User: A phenylalanine sits on a strand of bacterial pyridoxal kinase, among hydrophobic and charged neighbours. What does this site want from a 63-residue minibinder?

Target: MKNILAIQSHVVFGHAGNSAAEFPMRRLGANVWPLNTVQFSNHTQYGKWTGCVMPPSHLTEIVQGIADIGQLAHCDAVLSGYLGSAEQGEHILGIVRQVKAANPQAKYFCDPVMGIRKRAVSWRLASQSSMCVMRYPPAILSRLT

Starting binder: MSEAEKIKERLKERIIKLLKKAKNPDHRMELIVLYALLSINAVDSEEALKEMEDAIDEVEKQI

The predicted pose of the binder on its target:
Amino acid sequence: MKNILAIQSHVVFGHAGNSAAEFPMRRLGANVWPLNTVQFSNHTQYGKWTGCVMPPSHLTEIVQGIADIGQLAHCDAVLSGYLGSAEQGEHILGIVRQVKAANPQAKYFCDPVMGIRKRAVSWRLASQSSMCVMRYPPAILSRLT
Amino acid sequence: MSEAEKIKERLKERIIKLLKKAKNPDHRMELIVLYALLSINAVDSEEALKEMEDAIDEVEKQI
Repeated sequence: MKNILAIQSHVVFGHAGNSAAEFPMRRLGANVWPLNTVQFSNHTQYGKWTGCVMPPSHLTEIVQGIADIGQLAHCDAVLSGYLGSAEQGEHILGIVRQVKAANPQAKYFCDPVMGIRKRAVSWRLASQSSMCVMRYPPAILSRLT
Repeated sequence: MSEAEKIKERLKERIIKLLKKAKNPDHRMELIVLYALLSINAVDSEEALKEMEDAIDEVEKQI
């Protein structure tokens, strides 16, 4: 059974990010480690929402906690998507490096953002290579929050 | 149902069929991730859906 570290949004109402992706992956036979970048009432396309963006250091601290109990080497993939801030993107890239250091066979998957070919190319490189480095432009991050 | 949503459902059904054949755990993991990405609202442009289809095609060649 493959272990997937899913670094995505969480919404309380509805289906976005981890709230949309976690269950399908588990049902299809993956073990999912959901790490939420935000906790929002609903996805931002409703035009208004409440909630909070997790501090970027929170993401790194949680992954370090997993490493501290000896489990990071069992991570087979990192899946990243919706970001609450640009700084979270830099921490996610550091997390991918840390996972690949613990498990050199680990793969990185970054979801495509609407109509952005560069992210789709980065996803393909991650699935075909040992490491793909992706950076989220600030303008895209502000649209995703 | 929008055209993008119809394409997503067709691609998801295709992934389920491929999962019935796929034996290699790495290929299965890639298919599972592709299925999850199709379940996320952000994948709705014609270009993004084409990239998803190409990724599925690539995994299918290895199965």

Expert: Each trial compares replacements in the binder with the baseline, the best design so far. All structures and binding outcomes here are computed predictions, not measurements.

User: On binder helix 2, Met29 touches target Lys2, Ile4, Asp76 and Ala77, and Leu34 touches target Trp123. Is M29L with L34Y better, worse or the same?

Expert: About the same in the prediction. Leu29 keeps those partners, suggesting either hydrophobic side chain fits, while Tyr34 meets target Phe109 in a shifted pose. The baseline stays.

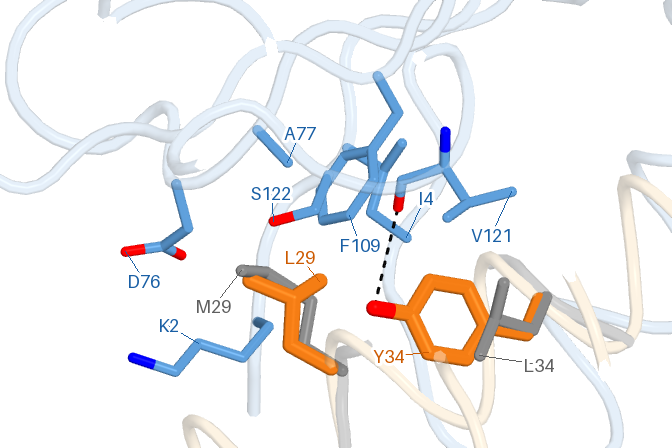
M29L and L34Y near target Ile4, Ala77 and Phe109, with old side chains gray, new ones orange and target residues blue. Each close-up shows one of several predicted models, with close polar atoms joined by dashes; the text counts only contacts that most of the models share.

User: Binder Asn41 grazes target His15, His43 and Gln45, while binder Asp44, Ser45 and Asp54 lack steady partners. Do N41Q, D44L, S45Y and D54W together gain or lose affinity?

Expert: Neither; predicted affinity is conserved. Tyr45 reaches target Ile116, but the other three barely engage, if at all. None is kept.

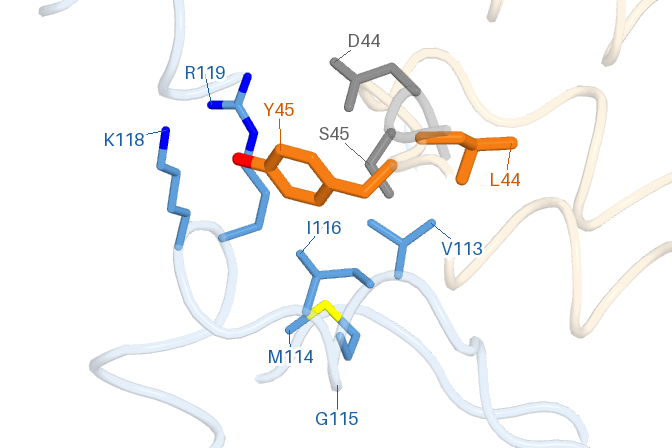
S45Y and D44L near target Val113 and Ile116.

User: Binder Leu37 rests on target Leu79, Asp111, Pro112 and Trp123, and Glu47 forms a salt bridge with target Arg117. Does L37M with E47A do anything to binding?

Expert: Yes, it strengthens predicted binding and becomes the baseline. Met37 retains target Leu79 and Asp111, while Ala47 has no steady partner. The binder shifts off target Trp123, gaining contacts with target Ile4, Lys107 and Gln45. Flexible methionine may let it settle better, but neither replacement is tested alone.

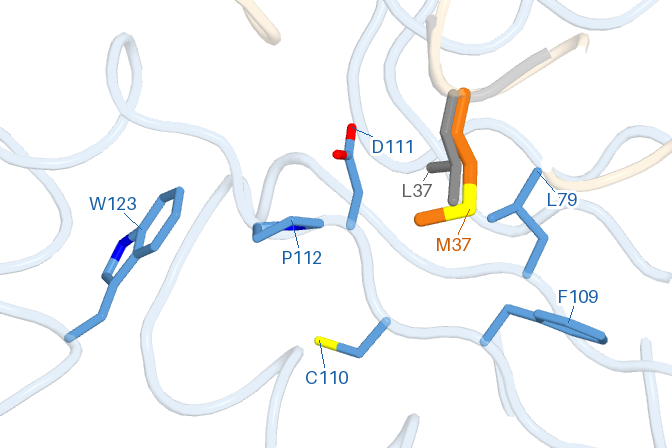
L37M among target Leu79, Asp111, Pro112 and Trp123.

User: Binder Ala36, in helix 2, lies against target Ala21 and Met25. How does A36G compare?

Expert: Better in the prediction, so it is carried forward. Gly36 only brushes those residues, and the pose shifts, bringing binder Ile16 onto target Leu28. Glycine usually destabilizes helices, but losing the methyl group may allow a better seating here.

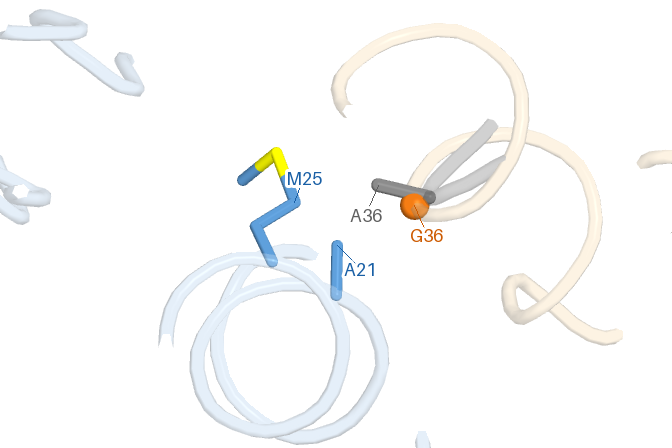
A36G opposite target Ala21 and Met25.

User: Binder Leu19 touches target Leu28, while Glu30 pairs with target Lys107 and contacts Phe109. Does L19Y with E30R gain or lose affinity?

Expert: It loses a great deal of predicted affinity and is dropped. Tyr19 hydrogen-bonds to the backbone of target Leu28, and Arg30 keeps target Phe109, but the salt bridge disappears. A positive charge beside lysine is a plausible cause, though the bulky tyrosine may contribute.

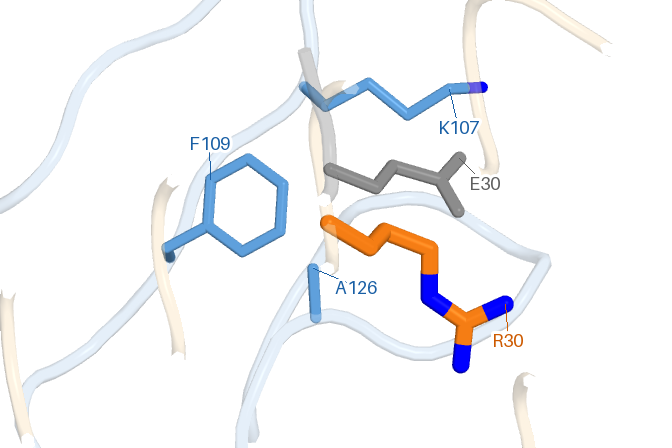
E30R beside target Lys107 and Phe109.

User: Binder Asp26 pairs with target Lys2, Ile32 touches target Met25 and Leu28, Val33 touches target Ile4, Leu79 and Phe109, and Ala42 grazes target Val113. Do D26A, I32L, V33E and A42E affect binding?

Expert: Yes, they greatly weaken predicted binding and are discarded. No reliable pose emerges, so contacts cannot explain it. Burying a charge at 33 and removing a salt bridge are reasonable suspects.

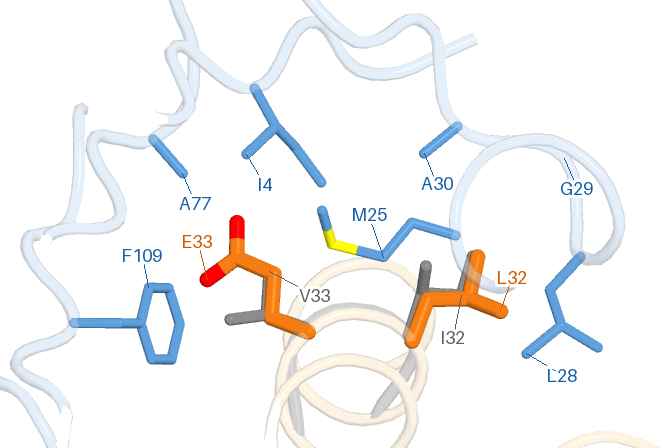
V33E and I32L laid onto the earlier design's pose, near target Ile4, Met25, Leu28 and Phe109.

User: Binder Gly36 skims target Ala21 and Met25, and binder loop residue Ile40 rests on that same alanine. Is G36A with I40N better, worse or the same?

Expert: Worse, by prediction, so the baseline holds. Ala36 presses on both residues again and Asn40 hydrogen-bonds to target Asp111, but binder Ile16 leaves target Leu28. Undoing the helpful glycine probably matters, although the asparagine's share is unknown.

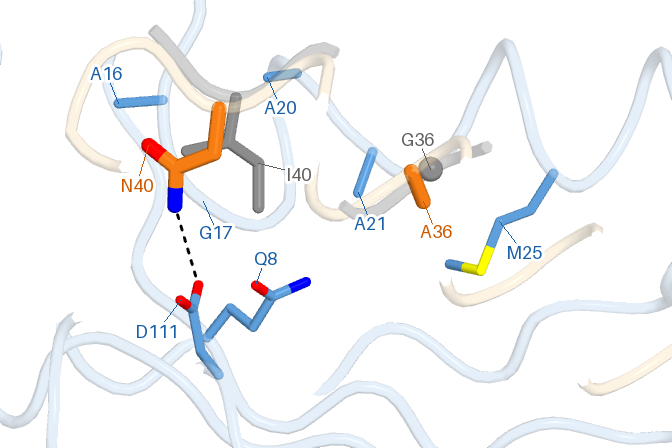
I40N and G36A near target Ala21, Met25 and Asp111.

User: Binder Ile40 touches target Ala21. Does I40V gain or lose affinity?

Expert: Neither; modelled affinity holds, and Ile40 stays. Valine touches target Gly17 instead, apparently trading one small contact for another.

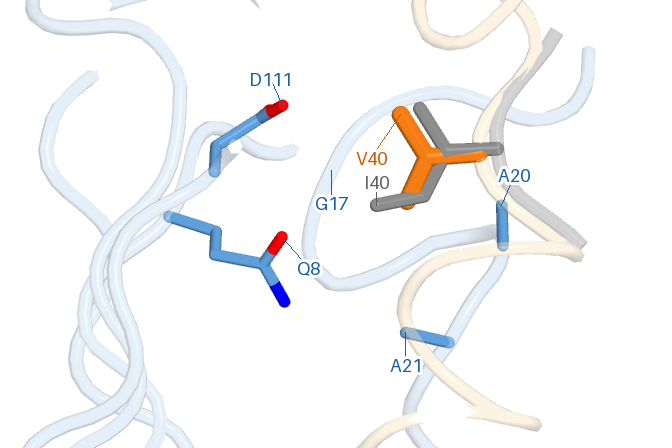
I40V near target Gly17 and Ala21.

User: Glu51, on binder helix 3, hardly reaches target Pro112. Does E51I do anything?

Expert: Not really, it is predicted to be neutral and is not kept. Ile51 does settle against the proline, but extra packing there seems to add little.

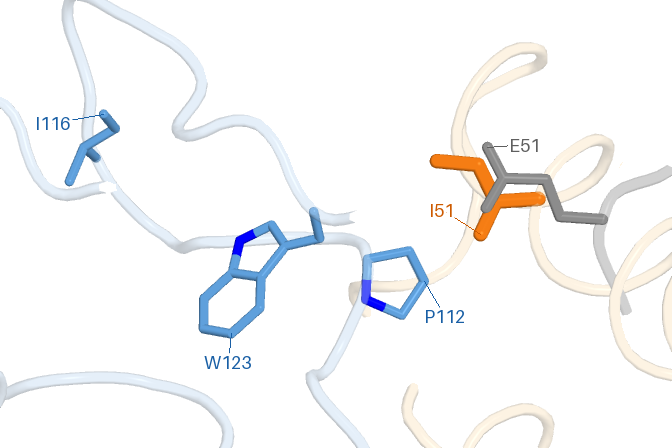
E51I beside target Pro112.

User: Binder loop residue Asn41 brushes target His15 and His43. Is N41E better, worse or the same?

Expert: The same, roughly, in the prediction, so the baseline stands. Glu41 lies against target His15, their backbones hydrogen-bonded, and also bonds to target His43. The pose shifts and binder Ile16 loses target Leu28, perhaps cancelling the benefit.

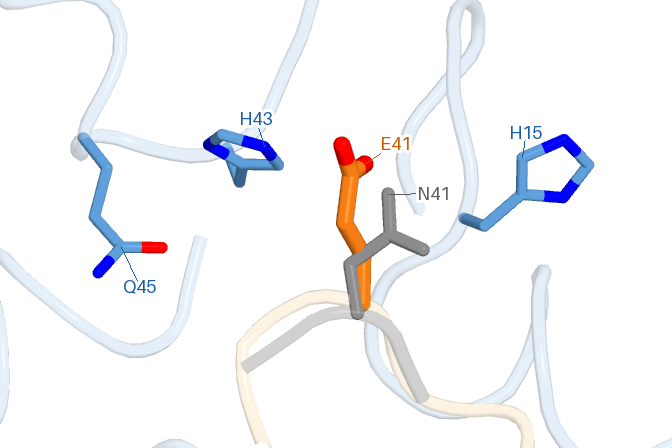
N41E near target His15, His43 and Gln45.

User: Binder Ile32 and Tyr35 together cover target Pro24, Met25 and Leu28, Met37 touches target Leu79 and Asp111, and Ile40 meets target Ala21. Do I32N, Y35H, M37A and I40M gain or lose affinity?

Expert: They lose predicted affinity heavily and are set aside. Without a dependable pose the cause is uncertain, but smaller or more polar side chains at 32, 35 and 37 probably erode the hydrophobic face of helix 2.

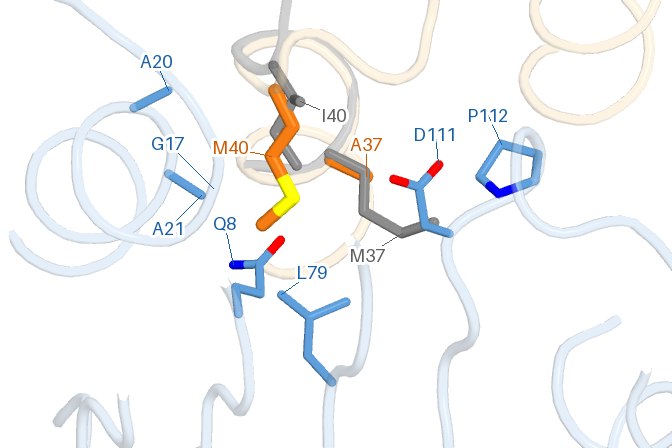
I40M and M37A laid onto the earlier design's pose, near target Ala21, Leu79 and Asp111.

User: Binder Ile32 sits on target Met25 and Leu28, and Ala48 on target Pro112. Does I32F with A48L do anything to binding?

Expert: Yes, predicted binding weakens sharply, and both are dropped. Phe32 leaves target Met25, lying against Leu28, Gly29 and Ala30, while Leu48 adds target Val113 and Ile116. Binder Ile16, Val33 and Met37 each lose a contact, suggesting that the added bulk disturbs the surrounding fit.

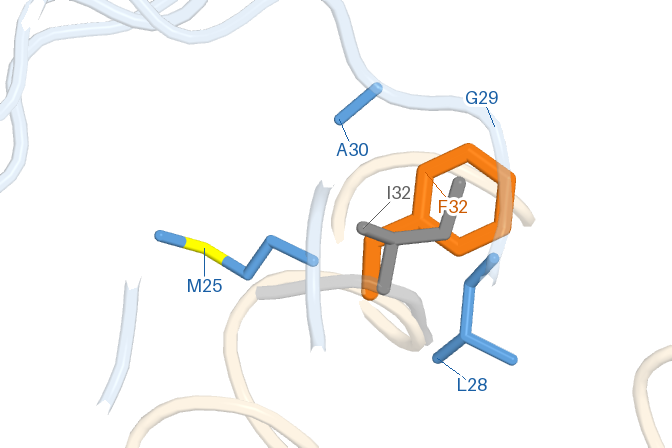
I32F near target Met25, Leu28, Gly29 and Ala30.

User: Binder loop residue Asp44 has no lasting partner. Is D44L alone better, worse or the same?

Expert: Much the same by prediction, so Asp44 stays. Leu44 finds target Val113 and binder Ser39 meets target Pro24, but these contacts appear to contribute little.

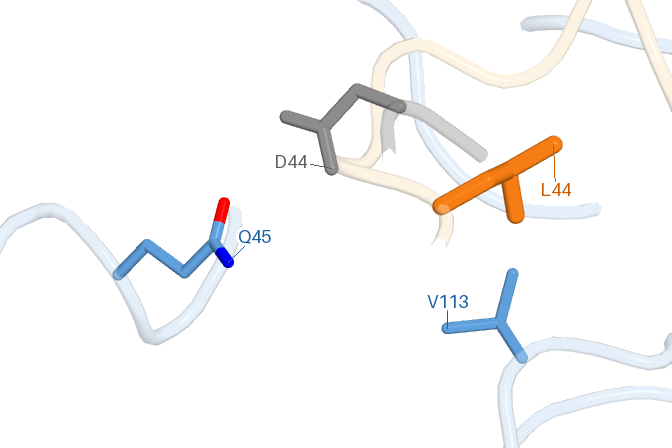
D44L near target Gln45 and Val113.

User: Binder Ser39, in helix 2, skims target Ala20 and Pro24, and Asn41 grazes target His15 and His43. Does S39M with N41E gain or lose affinity?

Expert: Neither; computed affinity is conserved and the baseline is unchanged. Met39 rests on target Ala20 and Pro24, and Glu41 again hydrogen-bonds to both histidines. However, binder Ile16 leaves target Leu28 and Ile40 leaves target Ala21, which may offset the gains.

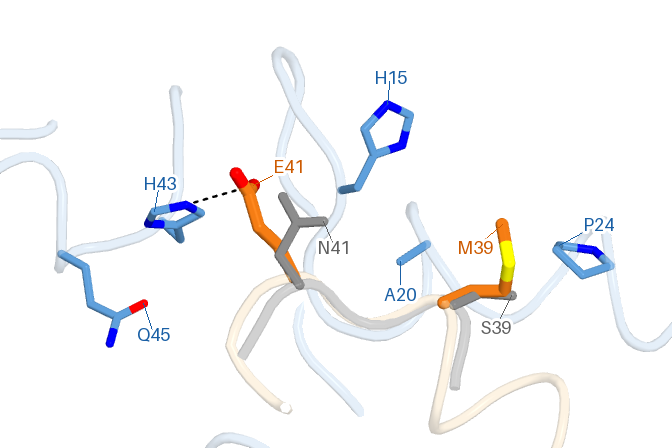
N41E and S39M near target His15, Ala20, Pro24 and His43.

User: Binder Leu34 now lacks a steady partner, Ile40 touches target Ala21, Asn41 brushes the two target histidines, and Ala42 hardly reaches target Val113. Do L34Y, I40N, N41E and A42E do anything to binding?

Expert: Yes, they strengthen predicted binding, and all four enter the baseline. Tyr34 lies against target Phe109, Asn40 hydrogen-bonds to target Asp111, and Glu41 to target His15 and His43. Glu42 nestles among target Ala16, His43, Gln45 and Val113, with a backbone hydrogen bond to Gln45. A polar binder loop seems to suit these target loops. The first three replacements bring no predicted gain in their earlier settings, so Glu42 or the combination may be responsible.

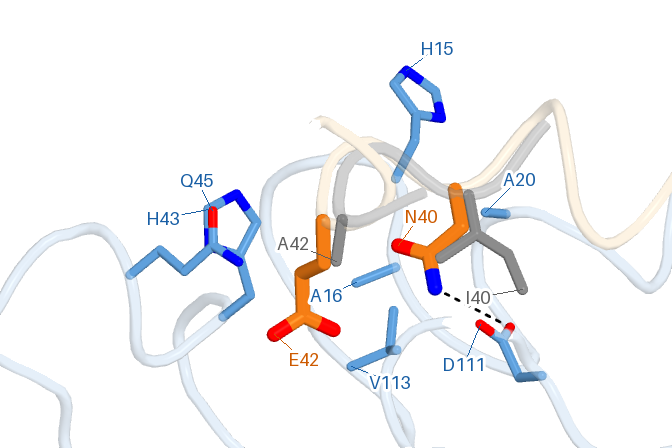
I40N and A42E near target His15, His43, Gln45, Asp111 and Val113.

User: Binder loop residue Val43 rests on target Pro112 and Val113, while Glu58, on binder helix 3, has no regular contact. Is V43T with E58H better, worse or the same?

Expert: About the same as modelled, and neither is kept. Thr43 only grazes target Asp111 and Val113, His58 finds no steady partner, and binder Asn40 loses its hydrogen bond. That bond and the valine's packing may therefore be dispensable.

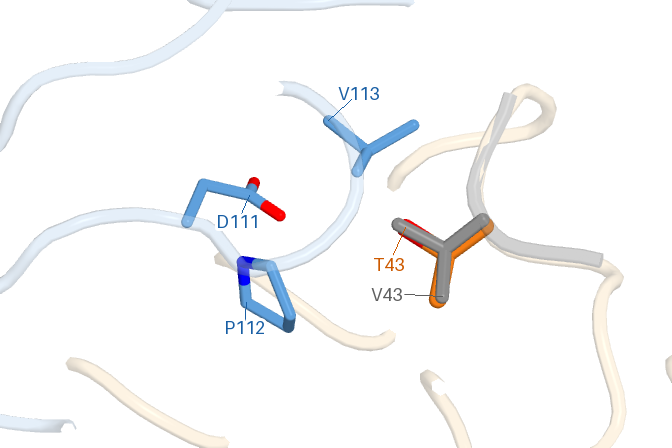
V43T near target Asp111, Pro112 and Val113.

User: Which design is best overall, and what does this target want?

Expert: The best carries L34Y, A36G, L37M, I40N, N41E, A42E and E47A. It is predicted to bind far better than the start, with a confidently modelled interface.

Final binder: MSEAEKIKERLKERIIKLLKKAKNPDHRMELIVYYGMLSNEEVDSEAALKEMEDAIDEVEKQI

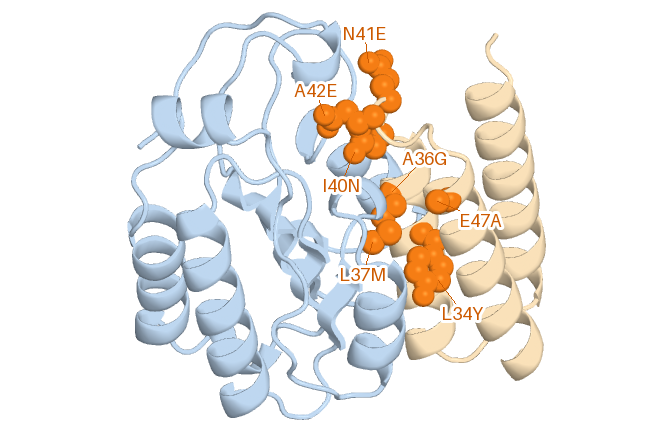
The whole final complex, with the target pale blue, the binder pale orange and side chains that differ from the start as orange spheres.

The predictions favor a hydrophobic face on binder helix 2. Met29, Val33, Tyr34 and Met37 gather around target Phe109, while binder Ile32 and Tyr35 cover target Pro24, Met25 and Leu28, supported by binder Ile16 and Leu19. Alongside, acidic binder Asp26 and Glu30 pair with target Lys2 and Lys107.

They also favor glycine at binder position 36, the only improvement isolated to one replacement, and, as a group with Tyr34, a polar loop at 40 to 42 that hydrogen-bonds to target His15, His43, Gln45 and Asp111.

They argue against a positive charge at binder position 30, a charge at 33, a more polar helix face, or added bulk at 32 and 48, though each warning comes from combined replacements. Extra hydrophobic contacts at 39, 44, 45 or 51 bring no clear predicted benefit.